Q: What chemical problem does this site pose for an antibody?

A: The target, a DUF4468 domain-containing protein from Acinetobacter, presents strands and loops where aromatic rings lie among acidic and basic side chains. A binder must cover the rings while accommodating both kinds of charge. All structures and outcomes here are computed, and none comes from measurement.

Q: The starting sequences are these.

Target: MNKQYILLISLLLAPTVNANLPRTKPLFAQMKNNQLCIFIQDDKASLGYENRAYVYTTNLDELSSRSDDYEKIYYNIEIPKGFKNCISIPLDHIERNKPHDIFIELDKTYSFRICISDKNQIYRVDQSQKCSNELYEVKEQKAQSLLDRIFAKIKEILARLFG

Antibody Fv: VH: EVQLVESGGGLVQPGGSLRLSCAASGFTFSEYKMHWVRQAPGKGLEWVASINLYNGKIYYADSVKGRFTISADTSKNTAYLQMNSLRAEDTAVYYCARDLGPPDEPGLYFFAYWGQGTLVTVSS VL: DIQMTQSPSSLSASVGDRVTITCRASQSIHSFLAWYQQKPGKAPKLLIYSASSLLSGVPSRFSGSRSGTDFTLTISSLQPEDFATYYCQQVYRYPYTFGQGTKVEIK

In silico complex, binder last:
Amino acid sequence: MNKQYILLISLLLAPTVNANLPRTKPLFAQMKNNQLCIFIQDDKASLGYENRAYVYTTNLDELSSRSDDYEKIYYNIEIPKGFKNCISIPLDHIERNKPHDIFIELDKTYSFRICISDKNQIYRVDQSQKCSNELYEVKEQKAQSLLDRIFAKIKEILARLFG
Amino acid sequence: EVQLVESGGGLVQPGGSLRLSCAASGFTFSEYKMHWVRQAPGKGLEWVASINLYNGKIYYADSVKGRFTISADTSKNTAYLQMNSLRAEDTAVYYCARDLGPPDEPGLYFFAYWGQGTLVTVSS
Amino acid sequence: DIQMTQSPSSLSASVGDRVTITCRASQSIHSFLAWYQQKPGKAPKLLIYSASSLLSGVPSRFSGSRSGTDFTLTISSLQPEDFATYYCQQVYRYPYTFGQGTKVEIK
């Protein structure tokens, strides 16, 4: 067996450190028909209590009206796993150039933090809770997630063979 | 392990001043929010002030605005509550607390870690 | 400001009883609701976060639920160590208000 390949694969699969936080799982989005369309990438997701998906937004700007936040309970829906069946949020609930948390509560909670520009582009929020100049790019995140999944599977297979 | 230790409580006359300290350890101090919560003898909990060390934002309860100042020294991992123009109704045990997660993680704003408290008595 | 109305203010119960404490928010706070336990002379202890999530190390007899702006803490079978005062708190918007508390006493 070639030890060179094992070492290279192991180096590519180093875990992140913050495993103990009870953080939410990743939420993803694209613009669709001038609405924010959100979905998850979790094969094991199921609907929550009473077959609910609870969707809401939180404007992080303290001066913003709370009445503009989106809030809706969806019952007995197909879990939004991609662009075709994503859940649409009208943009009149999302103040431009202000950071927002977006949530889907299923059996687990999924979220991400974004800004929407005046040109309806999705931007990342920086560590200071301010809108950044970094464009949100779903294709790059999907490619990285796929690579992460492939490397995790390789690590599992190697652990069974040599462990 | 996360530890918070308050100090600086004591007896003070109305109109006086006192500075409380909250010494923090076991986490990256500058990445979190810190809170002050008080509890008058035999009474419930009242939120007093918060500082977001991550973005610098500060918030106060209406009952203390203009009289209390929250601050922090990240080189000493210490949060402070400067209390001026003290009144009898400010008599309480003062706790410092930290969120469950840092403010860059959505939804983790619950006060998971608390100090032992320090007593402030405002009496003539 | 968001008001948190907690009830009852006190109750008497026996070991083994099912105990229910309620908290009502004056407006929607989504799931930004915590439950705390406090024993005399001690700091509050977080039990439930996000309305219904059990903090690691908290016994499974504790549970939380939400219906609109009504929140419930349930202790399914009261134990001797559960005699304490319980508080709800919203962390949706500043000021982060607490309920007035519920004292659970031994019968």
């Amino acid at each position: 067996m070639n030890k060179q390949y094992i070492l290279l694969i192991s180096l590519l699969l180093a875990p992140t450190v913050n495993a103990n936080l009870p953080r939410t799982k990743p939420l993803f989005a694209q613009m669709k028909n001038n609405q924010l369309c959100i979905f998850i990438q979790d094969d094991k997701a199921s609907l929550g209590y009473e077959n609910r998906a609870y969707v809401y937004t939180t404007n992080l700007d303290e001066l913003s009206s709370r009445s503009d936040d989106y809030e809706k309970i969806y019952y007995n829906i197909e879990i939004p796993k991609g662009f075709k069946n994503c859940i649409s949020i009208p943009l009149d609930h999302i103040e431009r150039n202000k950071p927002h948390d977006i949530f889907i509560e299923l059996d687990k909670t999924y979220s991400f933090r974004i800004c929407i520009s005046d040109k309806n582009q999705i931007y990342r929020v920086d560590q200071s809770q301010k809108c950044s100049n970094e464009l949100y790019e779903v294709k790059e995140q999907k490619a990285q997630s796929l690579l992460d999944r492939i490397f995790a599977k390789i690590k599992e297979i190697l652990a069974r063979l040599f462990g | 392990e996360v530890q918070l230790v308050e100090s600086g409580g004591g007896l003070v006359q109305p109109g006086g001043s006192l500075r409380l300290s909250c010494a923090a350890s076991g986490f990256t101090f500058s990445e979190y929010k810190m809170h002050w919560v008080r509890q008058a003898p035999g009474k419930g909990l009242e939120w007093v002030a918060s500082i977001n060390l991550y973005n610098g934002k500060i918030y106060y309860a209406d009952s203390v605005k203009g009289r209390f100042t929250i601050s922090a020294d990240t080189s000493k991992n210490t949060a402070y509550l400067q209390m001026n123009s003290l009144r009898a109704e400010d008599t309480a045990v003062y706790y410092c607390a930290r969120d469950l997660g840092p403010p860059d993680e959505p939804g983790l704003y619950f006060f998971a870690y608390w100090g032992q408290g320090t007593l402030v008595t405002v009496s003539s | 400001d968001i008001q948190m109305t907690q009830s009852p203010s006190s109750l008497s119960a026996s070991v083994g009883d099912r105990v229910t404490i309620t908290c009502r928010a004056s407006q929607s706070i989504h799931s930004f609701l915590a439950w705390y336990q406090q024993k005399p002379g001690k700091a509050p202890k977080l039990l439930i976060y996000s309305a219904s999530s059990l903090l690691s190390g908290v016994p499974s007899r504790f549970s939380g639920s939400r219906s609109g702006t009504d929140f419930t803490l349930t202790i399914s079978s009261l134990q001797p160590e559960d005699f304490a005062t319980y508080y709800c708190q919203q962390v949706y918007r500043y000021p982060y208000t607490f309920g007035q508390g519920t004292k659970v006493e031994i019968k």

Numbering is sequential along each chain, with HC for heavy and LC for light. What does the first step, HC P103I, do?

A: It is predicted to be neutral, so the starting design remains the current lead. This CDR-H3 residue hydrogen-bonds to target R113 and Q129 through its backbone, which isoleucine preserves. Added side-chain contact with Q129 brings no evident gain.

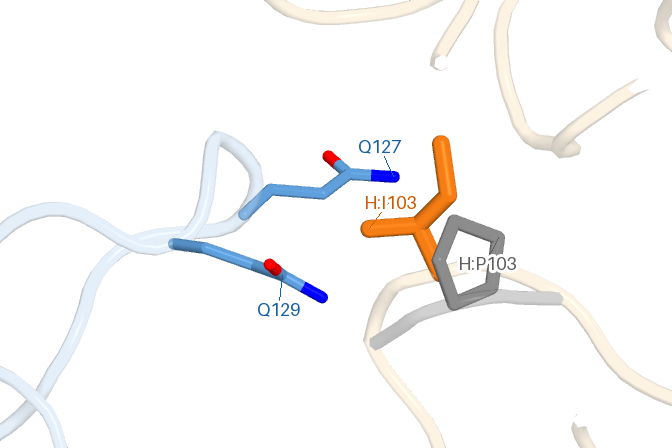
HC P103I near target Q127 and Q129, with the old side chain gray, the new one orange and target residues blue. Only one of the repeated predictions is pictured each time, with dashes for its possible hydrogen bonds; only those that persist from model to model count as bonds in the text.

Q: What about LC Y92V, in CDR-L3?

A: Predicted affinity increases, and this becomes the current lead. Tyrosine rests against target R66 and hydrogen-bonds to target D69. Valine keeps the R66 contact and adds a backbone hydrogen bond to it. LC H30 trades its bond to target Y54 for bonds to D69 and the target T57 backbone, so the smaller residue may let both loops settle better.

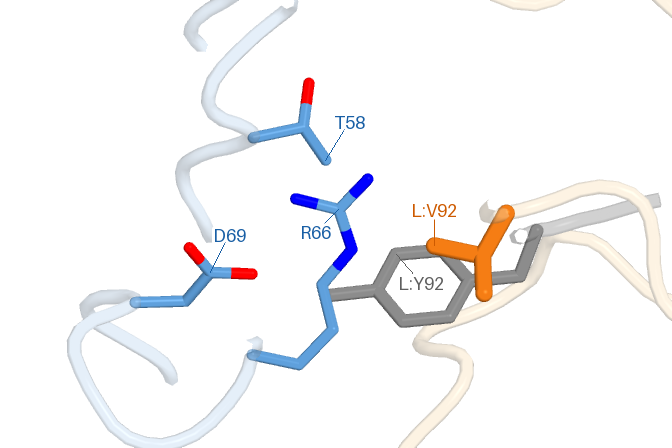
LC Y92V with target T58, R66 and D69.

Q: And the framework mutation LC Y49P?

A: It is computed to be unfavorable and is dropped. Both residues touch target P22, and other contacts shift in both directions, so they offer no clear explanation. Proline may strain the local backbone or provide a poorer surface than the aromatic ring.

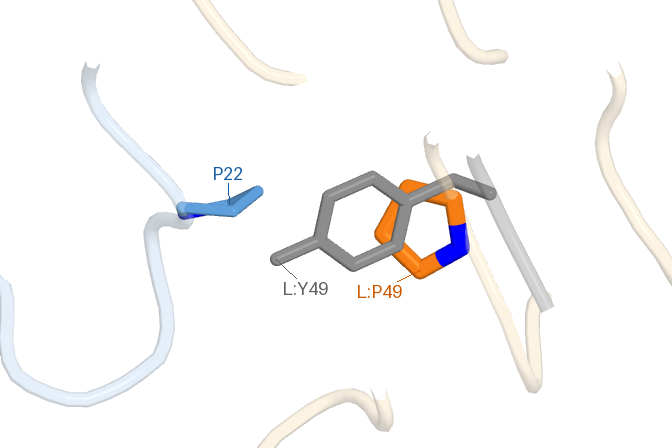
LC Y49P beside target P22.

Q: How does HC Y32F + LC H30K fare?

A: The pair is predicted to be beneficial and joins the current lead. In CDR-L1, lysine retains histidine's contacts with target Y56 and the T57 backbone, loses the one with E71, and turns the hydrogen bond to D69 into a salt bridge. In CDR-H1, tyrosine only grazes target N18, and phenylalanine has no stable partner in this model. The charge pairing is a plausible cause, but neither mutation is isolated.

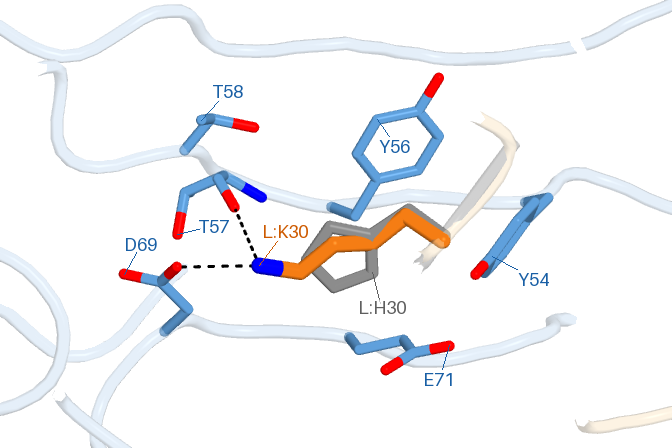
LC H30K among target Y54, Y56, T57, T58, D69 and E71, with the old binder overlaid on the new pose.

Q: What follows from LC F32K, also in CDR-L1?

A: Predicted affinity decreases sharply, so phenylalanine stays. Its ring lies against target Y56 and F103. Lysine reaches both and hydrogen-bonds to Y56, but burying a charge between aromatics is probably costly. HC Y109 also loses its bond to target D101.

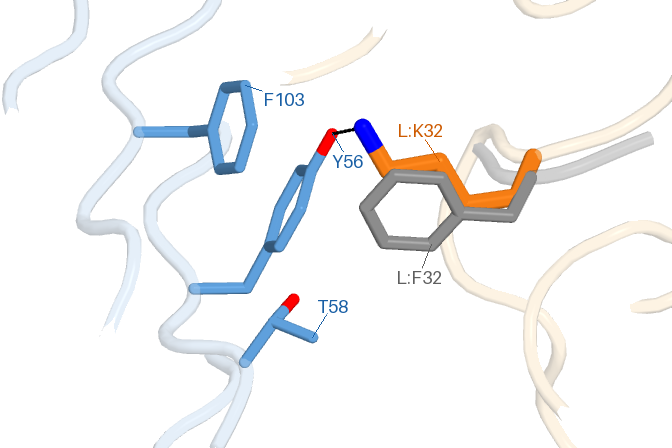
LC F32K with target Y56, T58 and F103.

Q: What is the result of HC N55T + HC P106Q?

A: The combination is computed to be strongly unfavorable and is discarded. Threonine in CDR-H2 maintains asparagine's contact with target S128. In CDR-H3, proline sits against target D101, F103 and S111, whereas glutamine merely brushes T24 and F103. HC L108 also leaves target P22. Losing proline's fit may disturb the loop, though threonine could share the blame.

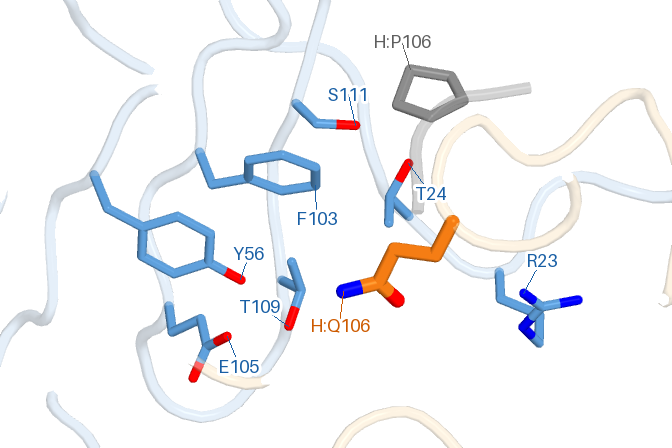
HC P106Q with target residues including T24, F103 and S111.

Q: What does HC P103L do?

A: Predicted affinity is essentially unchanged, and proline is retained. Leucine makes the same backbone bonds to target R113 and Q129, again suggesting that the side chain matters little.

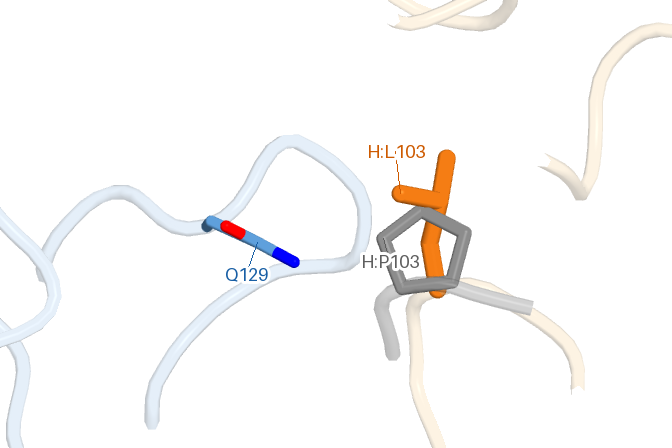
HC P103L beside target Q129.

Q: And the charge reversal HC E31K?

A: It is predicted to be neutral and is not adopted. Neither side chain at this CDR-H1 position holds a lasting target contact, which probably explains the indifference to charge.

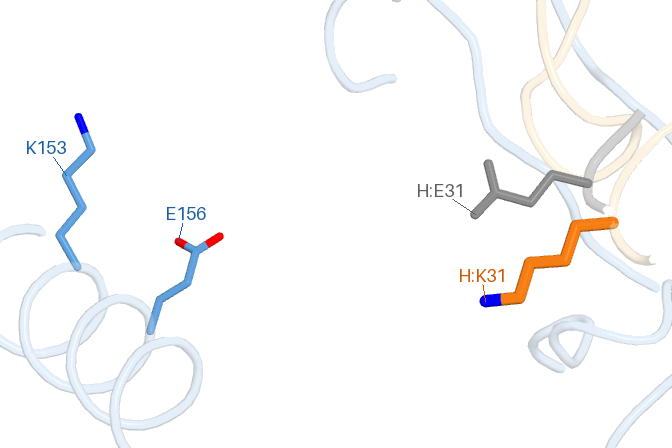
HC E31K with target K153 and E156.

Q: How does HC Y54G, in CDR-H2, turn out?

A: It is computed to be favorable and enters the current lead. Tyrosine hydrogen-bonds to target Q127 and leans on Q127 and S128, while glycine only skims S128. However, HC N52 and HC N55 now hydrogen-bond to target Q129, and HC P103 exchanges its backbone bond to Q129 for packing. Removing the ring may let the asparagines approach this polar loop more closely.

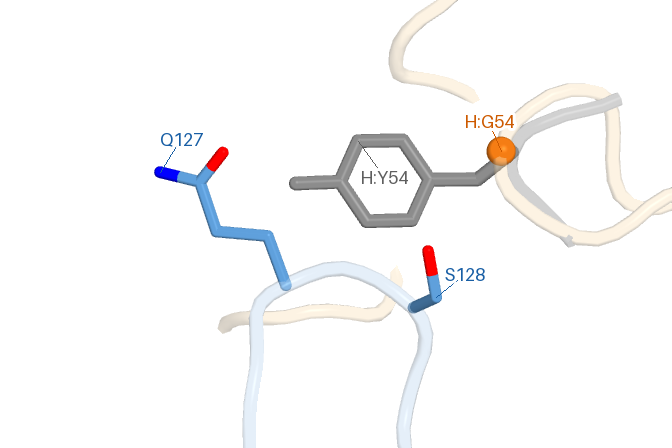
HC Y54G near target Q127 and S128.

Q: What happens with HC F32L + HC G107K?

A: Together they are predicted to be highly deleterious, and neither is kept. In the current lead, HC F32 touches target N18, a contact leucine lacks. The CDR-H3 glycine lies lightly against target D101 and F103, whereas lysine presses its positive charge near target R23. Contacts with target P22 and S128 also thin out. Repulsion is a reasonable suspect, but the two effects cannot be separated.

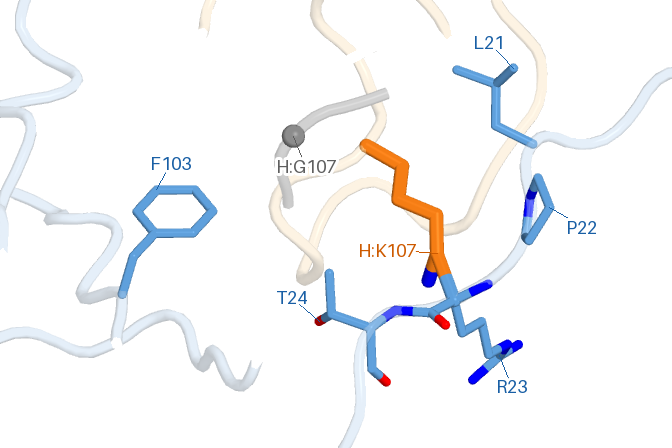
HC G107K with target L21, P22, R23, T24 and F103.

Q: What about LC K30Y?

A: Predicted affinity decreases, so lysine remains. Tyrosine spreads over target Y56, T58, D69 and E71 and hydrogen-bonds to D69, but gives up lysine's salt bridge and its bond to the T57 backbone. LC R93 picks up a D69 salt bridge, while LC V92 loses its bond to target R66. Broader coverage apparently cannot replace lysine's polar contacts, even though lysine sits near the like charge of R66.

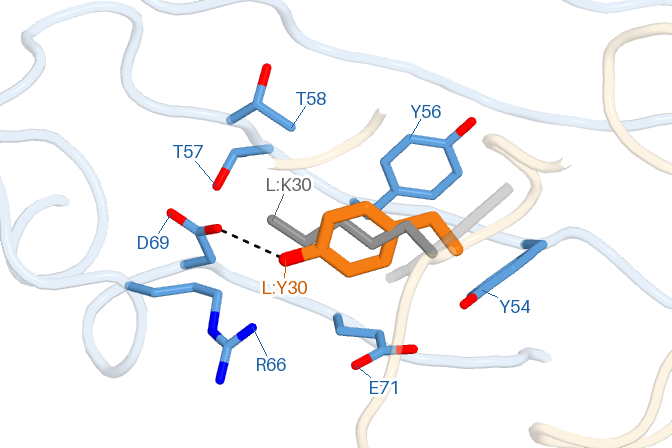
LC K30Y with target residues including Y56, T57, R66, D69 and E71.

Q: And HC P106G?

A: This is predicted to be deleterious and is set aside. Proline's snug contact with target D101 and F103 gives way to glancing contact with T24, F103 and S111. With no accompanying mutation, this shows that proline matters to the prediction, probably by both filling space and stiffening the loop.

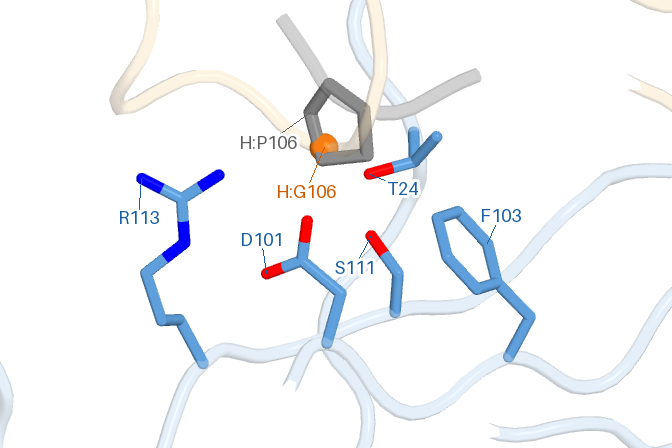
HC P106G with target T24, D101, F103, S111 and R113.

Q: What does HC G107M do?

A: The predicted effect is neutral, and the current lead keeps glycine. Methionine reaches target Y56 and F103, but HC P106 loses contact with target D101, perhaps cancelling the gain. There is evidently room here, so bulk alone is unlikely to explain the earlier result involving lysine.

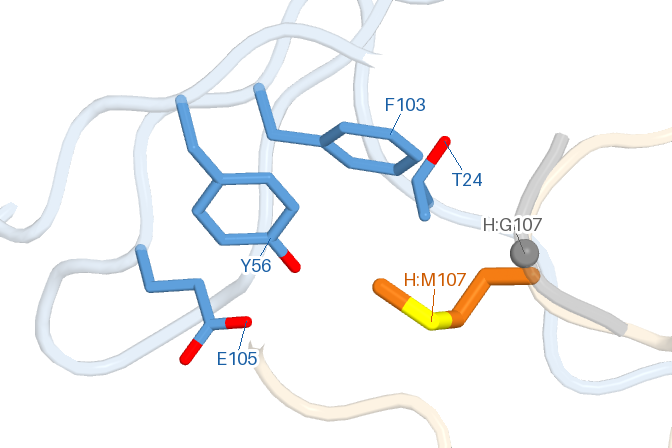
HC G107M with target T24, Y56, F103 and E105.

Q: How does HC Y109D, in CDR-H3, compare?

A: Predicted affinity decreases steeply, and tyrosine stays. It hydrogen-bonds to target D101 and R113, while aspartate finds no steady partner, probably being too short and poorly suited to approach the acidic D101. HC N52 and HC N55 also lose their bonds to target Q129.

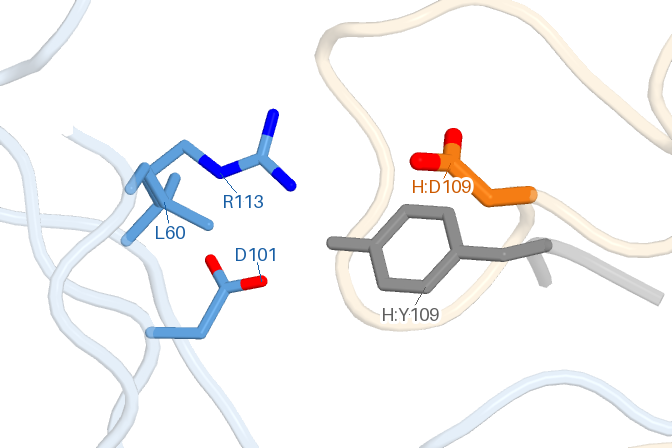
HC Y109D with target L60, D101 and R113.

Q: And HC P103T?

A: It is predicted to be neutral and is not carried forward. Threonine keeps the backbone bond to target R113 and hydrogen-bonds to Q129, where proline simply packs. Bonds from HC Y109 to R113 and from HC N55 to the target S128 backbone disappear, possibly offsetting that gain.

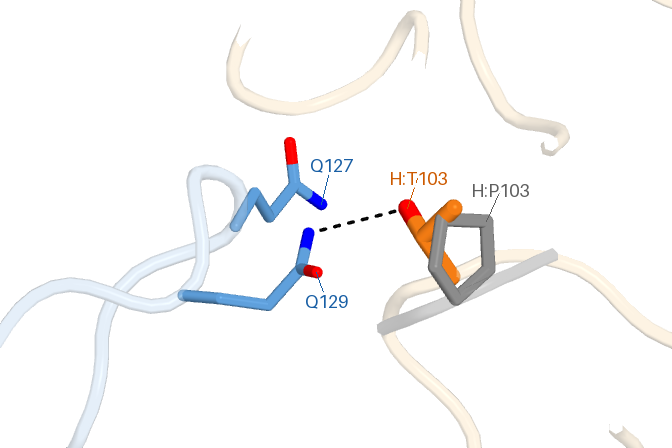
HC P103T near target Q127 and Q129.

Q: Which design is best overall?

A: The one carrying HC Y32F + HC Y54G + LC H30K + LC Y92V. Its predicted affinity is far higher than at the start, and its interface is modelled with confidence.

Final sequence: VH: EVQLVESGGGLVQPGGSLRLSCAASGFTFSEFKMHWVRQAPGKGLEWVASINLGNGKIYYADSVKGRFTISADTSKNTAYLQMNSLRAEDTAVYYCARDLGPPDEPGLYFFAYWGQGTLVTVSS VL: DIQMTQSPSSLSASVGDRVTITCRASQSIKSFLAWYQQKPGKAPKLLIYSASSLLSGVPSRFSGSRSGTDFTLTISSLQPEDFATYYCQQVVRYPYTFGQGTKVEIK

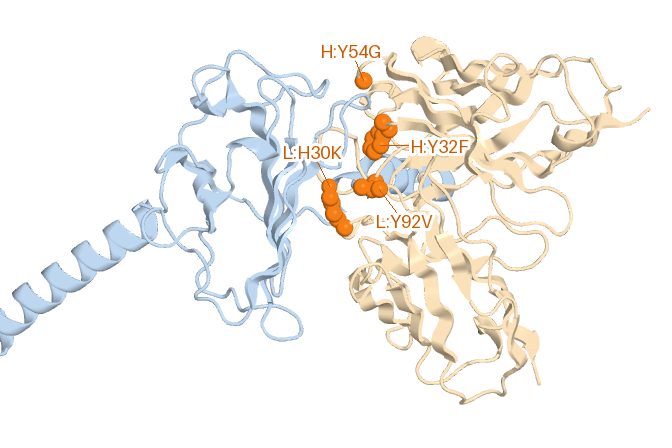
The final complex, with the target pale blue, the binder pale orange and side chains that differ from the start as orange spheres.

Q: What does this target want from a binder?

A: The predictions favor an aromatic ring at LC 32 against target Y56 and F103, proline at HC 106 against target D101 and F103, and tyrosine at HC 109 bridging target D101 and R113. They prefer lysine to tyrosine at LC 30, beside target D69, and tyrosine to proline at LC 49. Smaller residues, valine at LC 92 and glycine at HC 54, appear to help neighbors form hydrogen bonds. Salt bridges from HC E105 to target R23 and from LC R66 to target E71 persist, though their importance is untested.

HC 31 and HC 103 tolerate the replacements tried, and HC 107 accepts methionine. The predictions argue against putting a charge on the aromatic patch at LC 32, replacing HC P106 or shortening HC Y109 to an acid, and, less certainly, against bringing a positive charge next to target R23.